Side-chain replacements in a nanobody against a bacterial globin

The target is a globin domain-containing protein from Gammaproteobacteria: MLSHDQEALIAATAPVVAEHLEAITRRFYPLMFERYPEVKVLFNEVHQQNGSQPRALAGAVLAYVQLRGNPARARAALDIVVSKHVSLNILPEHYPIVGECLMAAIGEVLGDALTPEIADAWGALYGELADLLIDLEDQRYREFECRPGGWRGARRFKIARTRQESAVIRSFVLEPDDGGPVAD

The starting nanobody, numbered sequentially along its chain like the target, is: QVQLQESGGGLVQAGGSLRLSCAASGRISSIFAVGWFRQAPGKEREFVATVSWVSKEAVYADFVKGRFTLSRDNAKNMVYLQMNSLKPEDTAVYYCGAKRGNLDTTDVEWYGYWGQGTQVTVSS

The two are predicted to dock like this:
Amino acid sequence: MLSHDQEALIAATAPVVAEHLEAITRRFYPLMFERYPEVKVLFNEVHQQNGSQPRALAGAVLAYVQLRGNPARARAALDIVVSKHVSLNILPEHYPIVGECLMAAIGEVLGDALTPEIADAWGALYGELADLLIDLEDQRYREFECRPGGWRGARRFKIARTRQESAVIRSFVLEPDDGGPVAD
Amino acid sequence: QVQLQESGGGLVQAGGSLRLSCAASGRISSIFAVGWFRQAPGKEREFVATVSWVSKEAVYADFVKGRFTLSRDNAKNMVYLQMNSLKPEDTAVYYCGAKRGNLDTTDVEWYGYWGQGTQVTVSS
Repeated sequence: MLSHDQEALIAATAPVVAEHLEAITRRFYPLMFERYPEVKVLFNEVHQQNGSQPRALAGAVLAYVQLRGNPARARAALDIVVSKHVSLNILPEHYPIVGECLMAAIGEVLGDALTPEIADAWGALYGELADLLIDLEDQRYREFECRPGGWRGARRFKIARTRQESAVIRSFVLEPDDGGPVAD
Repeated sequence: QVQLQESGGGLVQAGGSLRLSCAASGRISSIFAVGWFRQAPGKEREFVATVSWVSKEAVYADFVKGRFTLSRDNAKNMVYLQMNSLKPEDTAVYYCGAKRGNLDTTDVEWYGYWGQGTQVTVSS
């Protein structure tokens, strides 16, 4: 999929991208939210709980550089990412948005060091990863949809009960608006 | 990878119209922009019209000012260039290109994938 020249360019530039990973990540999110405000909800719904934070996509792309030579290991490593994306209802249409903004952020941080050839190589690498994730996520969506009480996409729920668990924690019990079953 | 195929070129009299088509196939999900460029004999390839695959914004070269219109059919992965009011100086080979990378869609050097080109000849 990537040419030999592109693989060589990725190998030569991966250390530079890794060195600037935090700067790239800090530029990526404001750029994406400014240009594509409709995706902001996907990250606002992933609140900080127990110290969790949104993962830097640039870091995932860098990890994939090491894993792409071993498909079984790559699939295993991506399994957790796929499960998280399915829980957030990540869709194929989100990947081009993320890819465009990621490449722009890399370009802003690296400046003249990012030649057109290097940019094309990283874009091709991102596209390979995106296609793999889209396929794996579609398989998970189909599997869940086919289970008793399963569904695909968003499903409406209502608050059936609330419960005060402590002075500062309240629980909400949800039930499907349509009254149907909920898969395990 | 990405494969591009142009069609729709031909011979037309000045003032006439042509519609060019570009079919994209392969790993289309990673394309960030598609555009039309042209090259006359002895000249360098120059920007004509581009569209971001993501934002759907179109940008046009000044010399095509209001004469050319770029459109896209997402279902068929097709990009079209409607060329009206053609002039002899529009005679060139027209290339469809696909881009990965930064947000500047007009720079020919940032296009990594190209079709074989289609000849447009405008007689006076």

All structures and binding effects described here are computed, and none has been measured.

What happens when the nanobody takes S55D in CDR2 together with W110Q in CDR3? The candidate is predicted to bind more weakly, so the starting design remains the incumbent. Binder Trp110 rests against target Thr115, Pro116 and Ala119, while binder Ser55 only grazes target Arg35 and Tyr36. The candidate cannot be placed reliably on the target. Losing the broad indole surface is a plausible cause, but the two replacements cannot be judged separately.

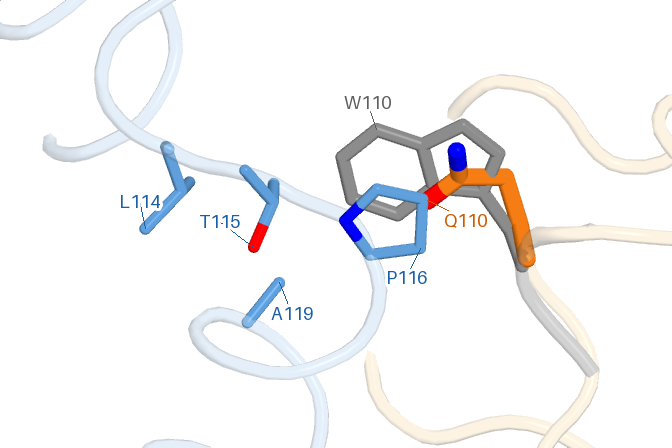
W110Q is overlaid on the earlier pose near target Thr115, Pro116 and Ala119, with the old side chain gray, the new one orange and target residues blue. Here and below, any dashes link polar atoms that lie close in one sampled model; the discussion ignores those that don't recur across predictions.

How does R100F in CDR3 fare? Predicted affinity decreases, and arginine stays. Binder Arg100 lies along target Asp120, Gly123 and Ala124, whereas the phenylalanine version has no dependable binding geometry. An aromatic ring could cover the small residues, but it lacks the positive charge that probably suits the aspartate.

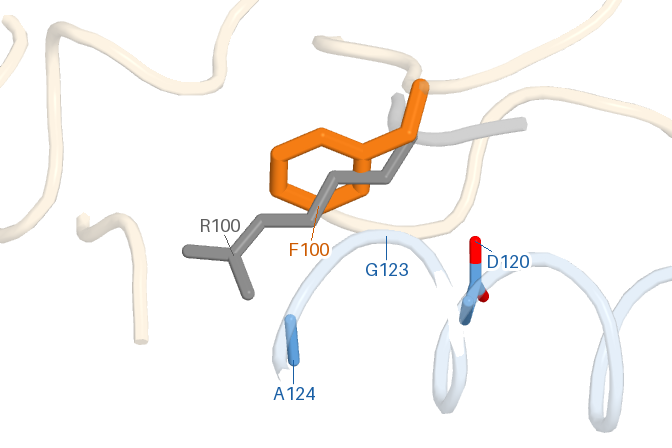
R100F is shown beside target Asp120, Gly123 and Ala124.

What does V54A do in CDR2? This candidate is predicted to bind more tightly and becomes the incumbent. Binder Val54 touches target Tyr36, Pro96, Ile97 and Glu100. Alanine keeps all but the glutamate contact, and neighbouring binder Trp53 now settles against target Pro96. The smaller side chain may let the loop sit more comfortably on this largely nonpolar patch.

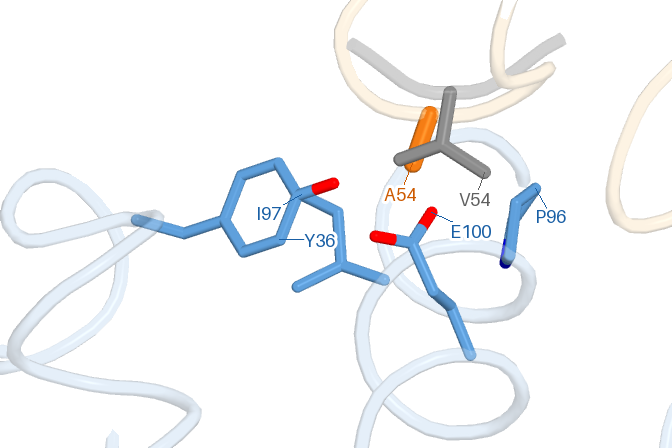
V54A is shown among target Tyr36, Pro96, Ile97 and Glu100.

What follows from pairing S29G in CDR1 with E109Q in CDR3? The predicted effect is strongly negative, and neither is kept. Binder Ser29 sits against target Gly127 and hydrogen-bonds to target Asp131, while binder Glu109 merely brushes target Pro116. The candidate yields no trustworthy complex. Glycine has no hydroxyl to offer the aspartate, which makes it the likelier culprit, though the lost charge at position 109 could also matter.

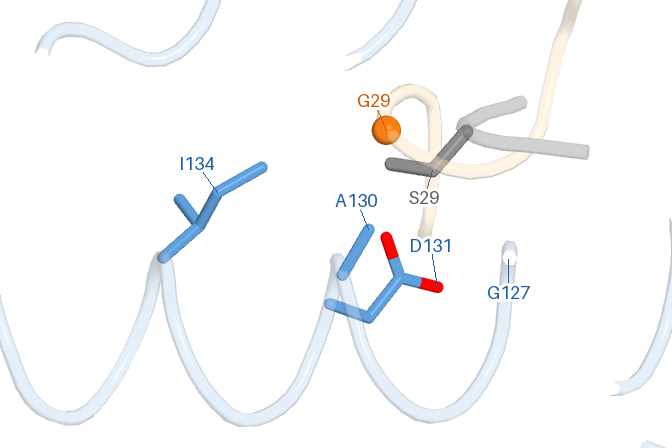
S29G is shown with target Gly127, Ala130, Asp131 and Ile134.

Does N102D in CDR3 help or hurt? It is expected to hurt badly, and the incumbent stands. Binder Asn102 has no persistent contact with the target, and the placement of the aspartate version is uncertain, so the contacts do not explain this result.

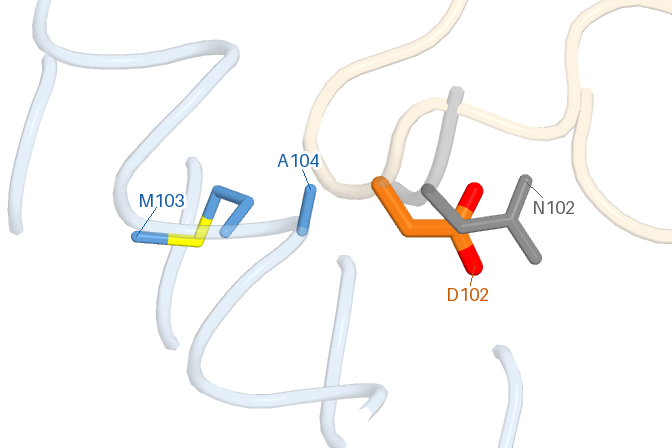
N102D is shown near target Met103 and Ala104.

How does the binder respond to F32P in CDR1? It becomes a far poorer predicted binder, so phenylalanine is retained. Binder Phe32 spans target Gly99, Glu100, Met103, Gly123 and Tyr126, where the glycines probably leave room for a ring to lie close to the helices. No reliable arrangement emerges with proline, which offers much less surface and may also distort the loop.

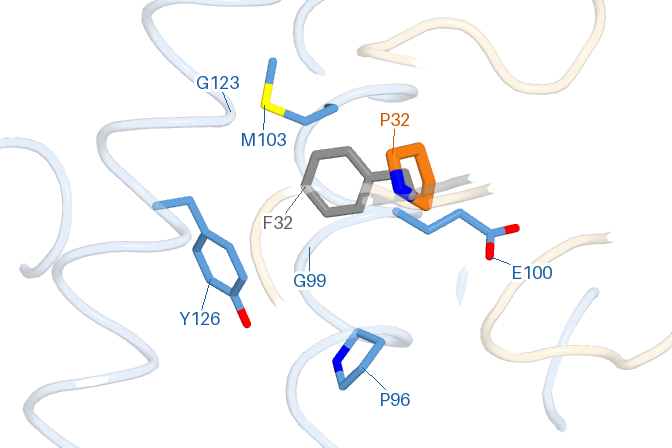
F32P is shown with target Gly99, Glu100, Met103, Gly123 and Tyr126.

What is the effect of S55P in CDR2? Predicted affinity decreases, and the replacement is dropped. In the incumbent, binder Ser55 leans on target Tyr36, but the candidate's contacts cannot be assigned with confidence. Proline removes a backbone NH and restricts backbone angles, which may not suit this part of the loop.

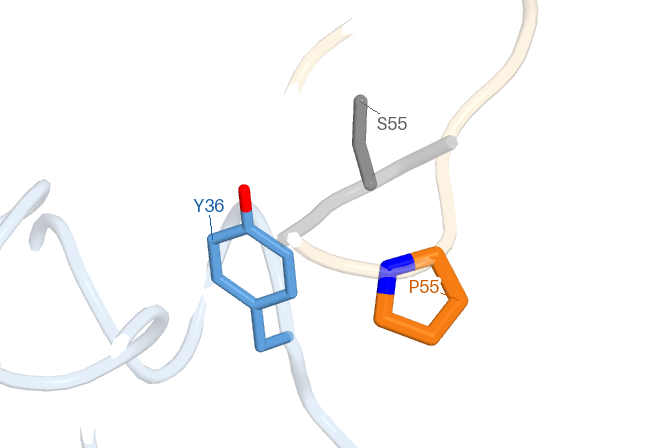
S55P is overlaid on the earlier pose beside target Tyr36.

What about A54M, also in CDR2? The candidate is predicted to bind much more weakly, and alanine stays. Binder Ala54 fits against target Tyr36, Pro96 and Ile97, while the methionine version finds no convincing fit. Since alanine also outperforms valine, the likely lesson is that space here is limited, even for a nonpolar side chain.

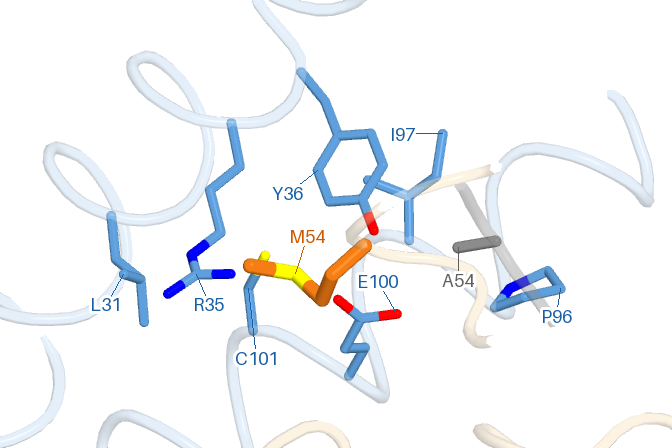
A54M is overlaid on the earlier pose among target residues including Tyr36, Pro96, Ile97 and Glu100.

How do S55N in CDR2 and L103P in CDR3 perform together? The predicted effect is positive, and both enter the incumbent. Binder Asn55 gives up the serine's contact with target Tyr36, which binder Lys56 now touches. Binder Leu103 reaches target Leu31, Glu100 and Ala104, whereas proline keeps only Glu100. Meanwhile, binder Asp104 gains a salt bridge to target Arg35, although it also approaches the like-charged target Glu108. Proline may shape CDR3 in a way that favors the bridge, but neither replacement is tested alone.

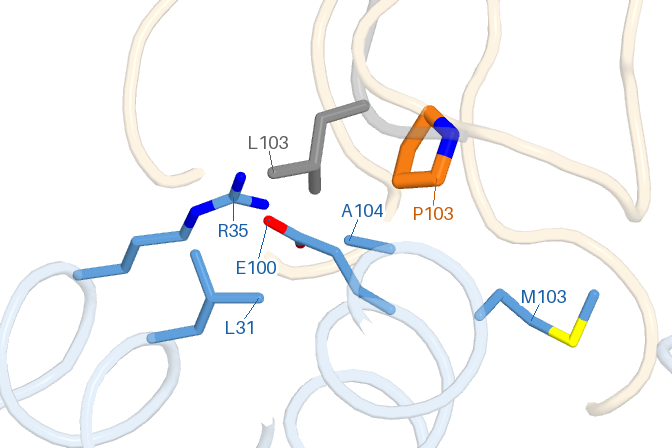
L103P is shown with target Leu31, Arg35, Glu100, Met103 and Ala104.

What happens with P103S at that same CDR3 position? Predicted affinity decreases sharply, so proline remains. Binder Pro103 rests on target Glu100, and the serine version has no well-defined position on the target. Serine is more flexible than proline and lacks the nonpolar surface that both proline and leucine provide. Either difference could contribute.

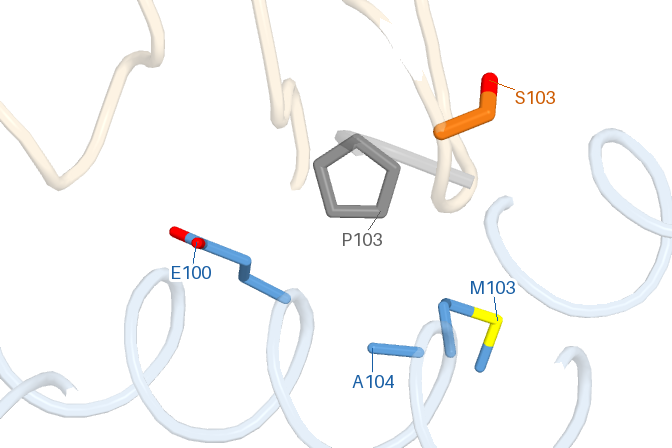
P103S is shown beside target Glu100, Met103 and Ala104.

How does G101W in CDR3 compare with the incumbent? It is a much poorer predicted binder and is set aside. Binder Gly101 only skims target Met103 and Ala119, and no credible complex is obtained with tryptophan. Light contact need not mean spare room: the indole may crowd the target, or the loop may need a backbone shape that glycine adopts more easily.

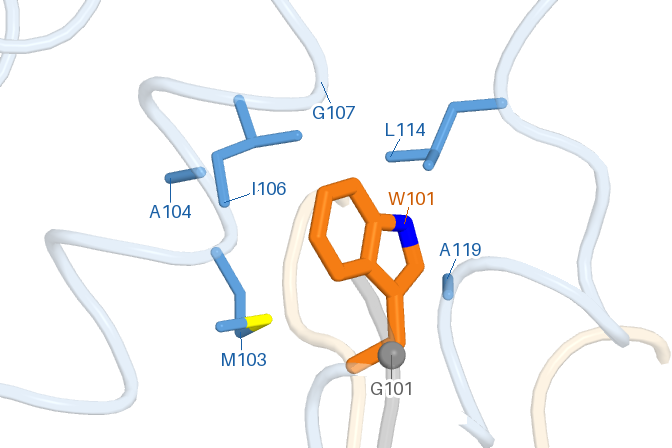
G101W is shown among target residues including Met103, Ala104, Leu114 and Ala119.

What comes of combining A54G in CDR2 with D104L in CDR3? The pair is expected to hurt and is not carried forward. Binder Ala54 nestles against target Tyr36, Pro96 and Ile97, but glycine makes only glancing contact with target Tyr36 and Glu100. Leucine at binder position 104 removes the like-charge pairing with target Glu108, yet loses the salt bridge to target Arg35 and hardly reaches that residue. The missing methyl group, the missing bridge or both could be responsible.

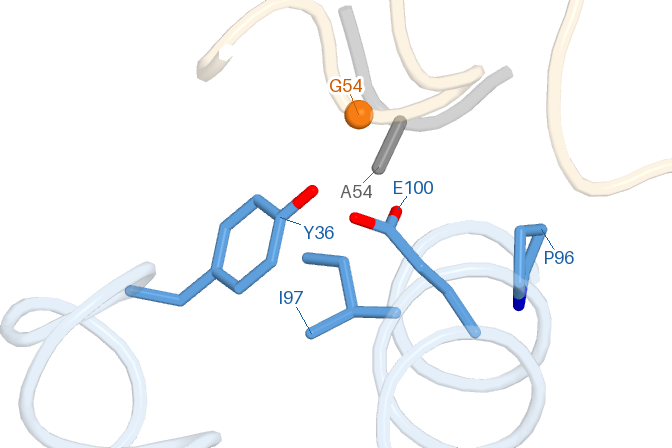
A54G is shown with target Tyr36, Pro96, Ile97 and Glu100.

What do R27H and S29D do together in CDR1? The candidate is predicted to bind far more weakly, leaving the incumbent unchanged. Binder Arg27 lies over target Gly127 and Glu128 and forms a salt bridge with target Asp131, to which binder Ser29 also hydrogen-bonds. The new contacts are uncertain. Removing a positive charge and adding a negative one beside this acidic patch plausibly creates repulsion, though each replacement's share is unknown.

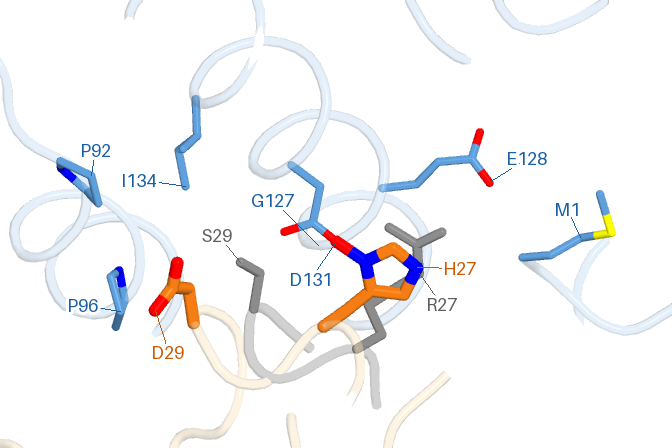
S29D and R27H are shown with target residues including Met1, Gly127, Glu128 and Asp131.

Which way does S30G in CDR1 move the prediction? Predicted affinity increases, and the candidate becomes the incumbent. Binder Ser30 lightly touches target Gly123, Ala124 and Gly127, and glycine retains faint contact with the two target glycines. The larger changes lie elsewhere. Binder Tyr113 now meets target Asp120 and hydrogen-bonds to it, while binder Arg27 loses its packing against target Gly127 and Glu128, and binder Ser52 loses a hydrogen bond to target Tyr36. Glycine may allow the nanobody to settle differently, but the local contacts alone do not explain the gain.

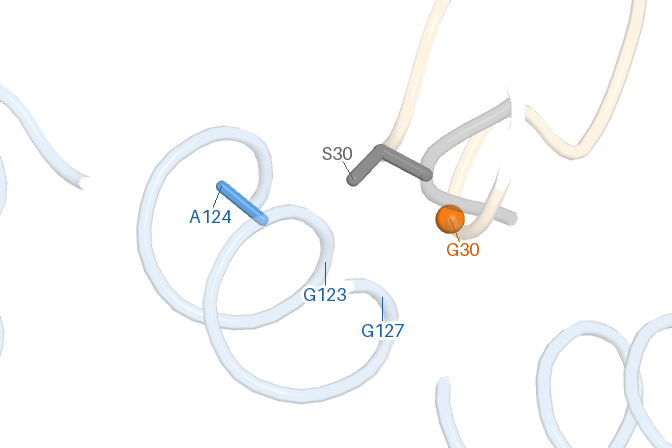
S30G is shown beside target Gly123, Ala124 and Gly127.

What does N102D in CDR3 do in the present incumbent? This time it gives a better predicted binder and is kept. Binder Asn102 scarcely reaches target Ala119, whereas aspartate forms a salt bridge with target Arg35 and lies against target Ala104. Binder Ser52 regains its hydrogen bond to target Tyr36, while binder Phe32 and Pro103 lose contact with target Gly123 and Ala104, respectively. Since the earlier, strongly negative prediction for this replacement, the binder has acquired S55N, L103P and S30G. The adjacent proline may help aim the carboxylate at the arginine, although no candidate isolates that effect.

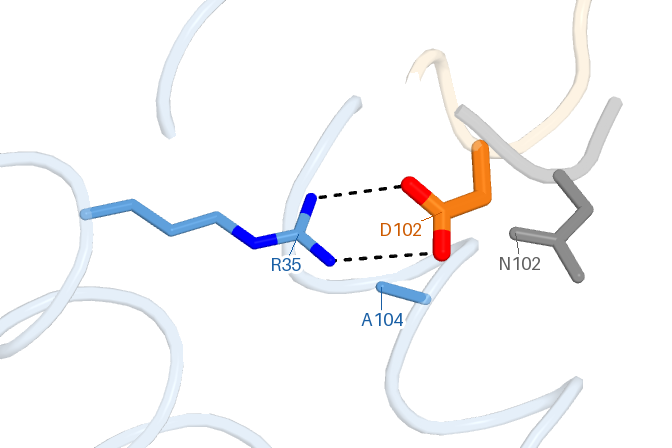
N102D is shown with target Arg35 and Ala104.

How do K99I and D102P fare together in CDR3? Their predicted effect is strongly negative, and both are discarded. Binder position 99 makes no lasting target contact as either lysine or isoleucine. Binder Pro102 touches target Met103 and Ala104 but cannot keep the aspartate's salt bridge to target Arg35, and binder Asp104 loses its bridge to that arginine too. The lost charge pairing is a likely cause, though K99I could also disturb the loop from within.

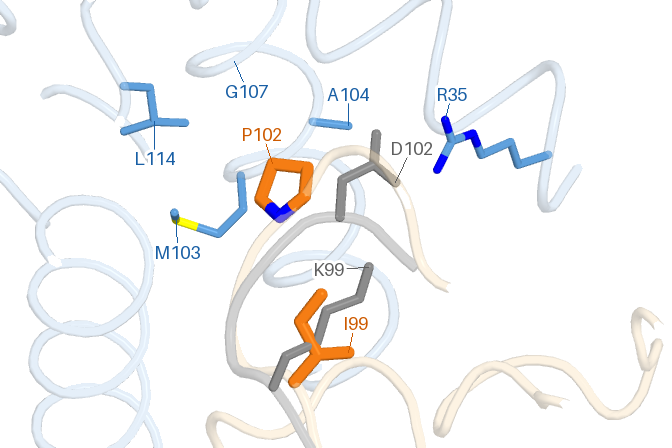
D102P and K99I are shown with target residues including Arg35, Met103 and Ala104.

The best design overall carries S30G, V54A, S55N, N102D and L103P. It is predicted to bind far more tightly than the starting nanobody, and its interface is modelled with confidence. Its sequence is: QVQLQESGGGLVQAGGSLRLSCAASGRISGIFAVGWFRQAPGKEREFVATVSWANKEAVYADFVKGRFTLSRDNAKNMVYLQMNSLKPEDTAVYYCGAKRGDPDTTDVEWYGYWGQGTQVTVSS

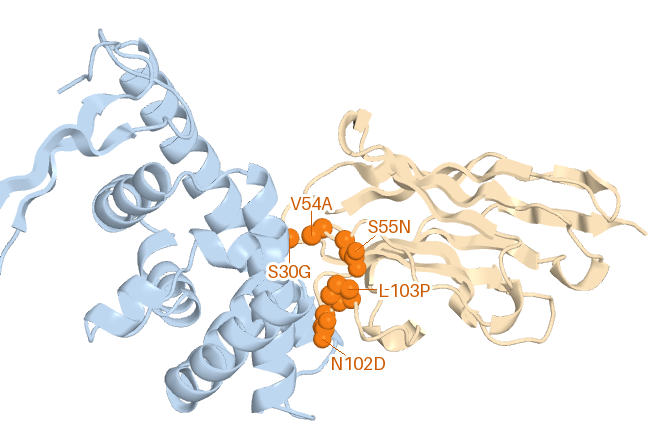
The whole final complex is shown with the target pale blue, the binder pale orange and the side chains that differ from the start as orange spheres.

Against this target, the predictions favor close nonpolar packing together with partners for the exposed charges. On the binder, aromatic Phe32 covers target Gly99, Glu100, Met103 and Tyr126, and Trp110 covers target Thr115, Pro116 and Ala119. Small Ala54 fits target Tyr36, Pro96 and Ile97, supported by binder Trp53 and a hydrogen bond from binder Ser52. Target Asp120 pairs with the positive binder Arg100 and with binder Tyr113, target Asp131 takes a hydrogen bond from binder Ser29, and target Arg35 pairs with the acidic binder Asp102 and Asp104. Glycine at binder positions 30 and 101 and proline at 103 are also favored, perhaps for the loop shapes they allow.

The predictions argue against bulky side chains at binder positions 54 and 101, proline at 32 or 55, serine at 103 and phenylalanine at 100. Paired replacements suggest, less firmly, preserving Trp110 and the partners of target Asp131 and Arg35. Aspartate at binder position 102 is favored only after other replacements are in place, so it is best carried together with them.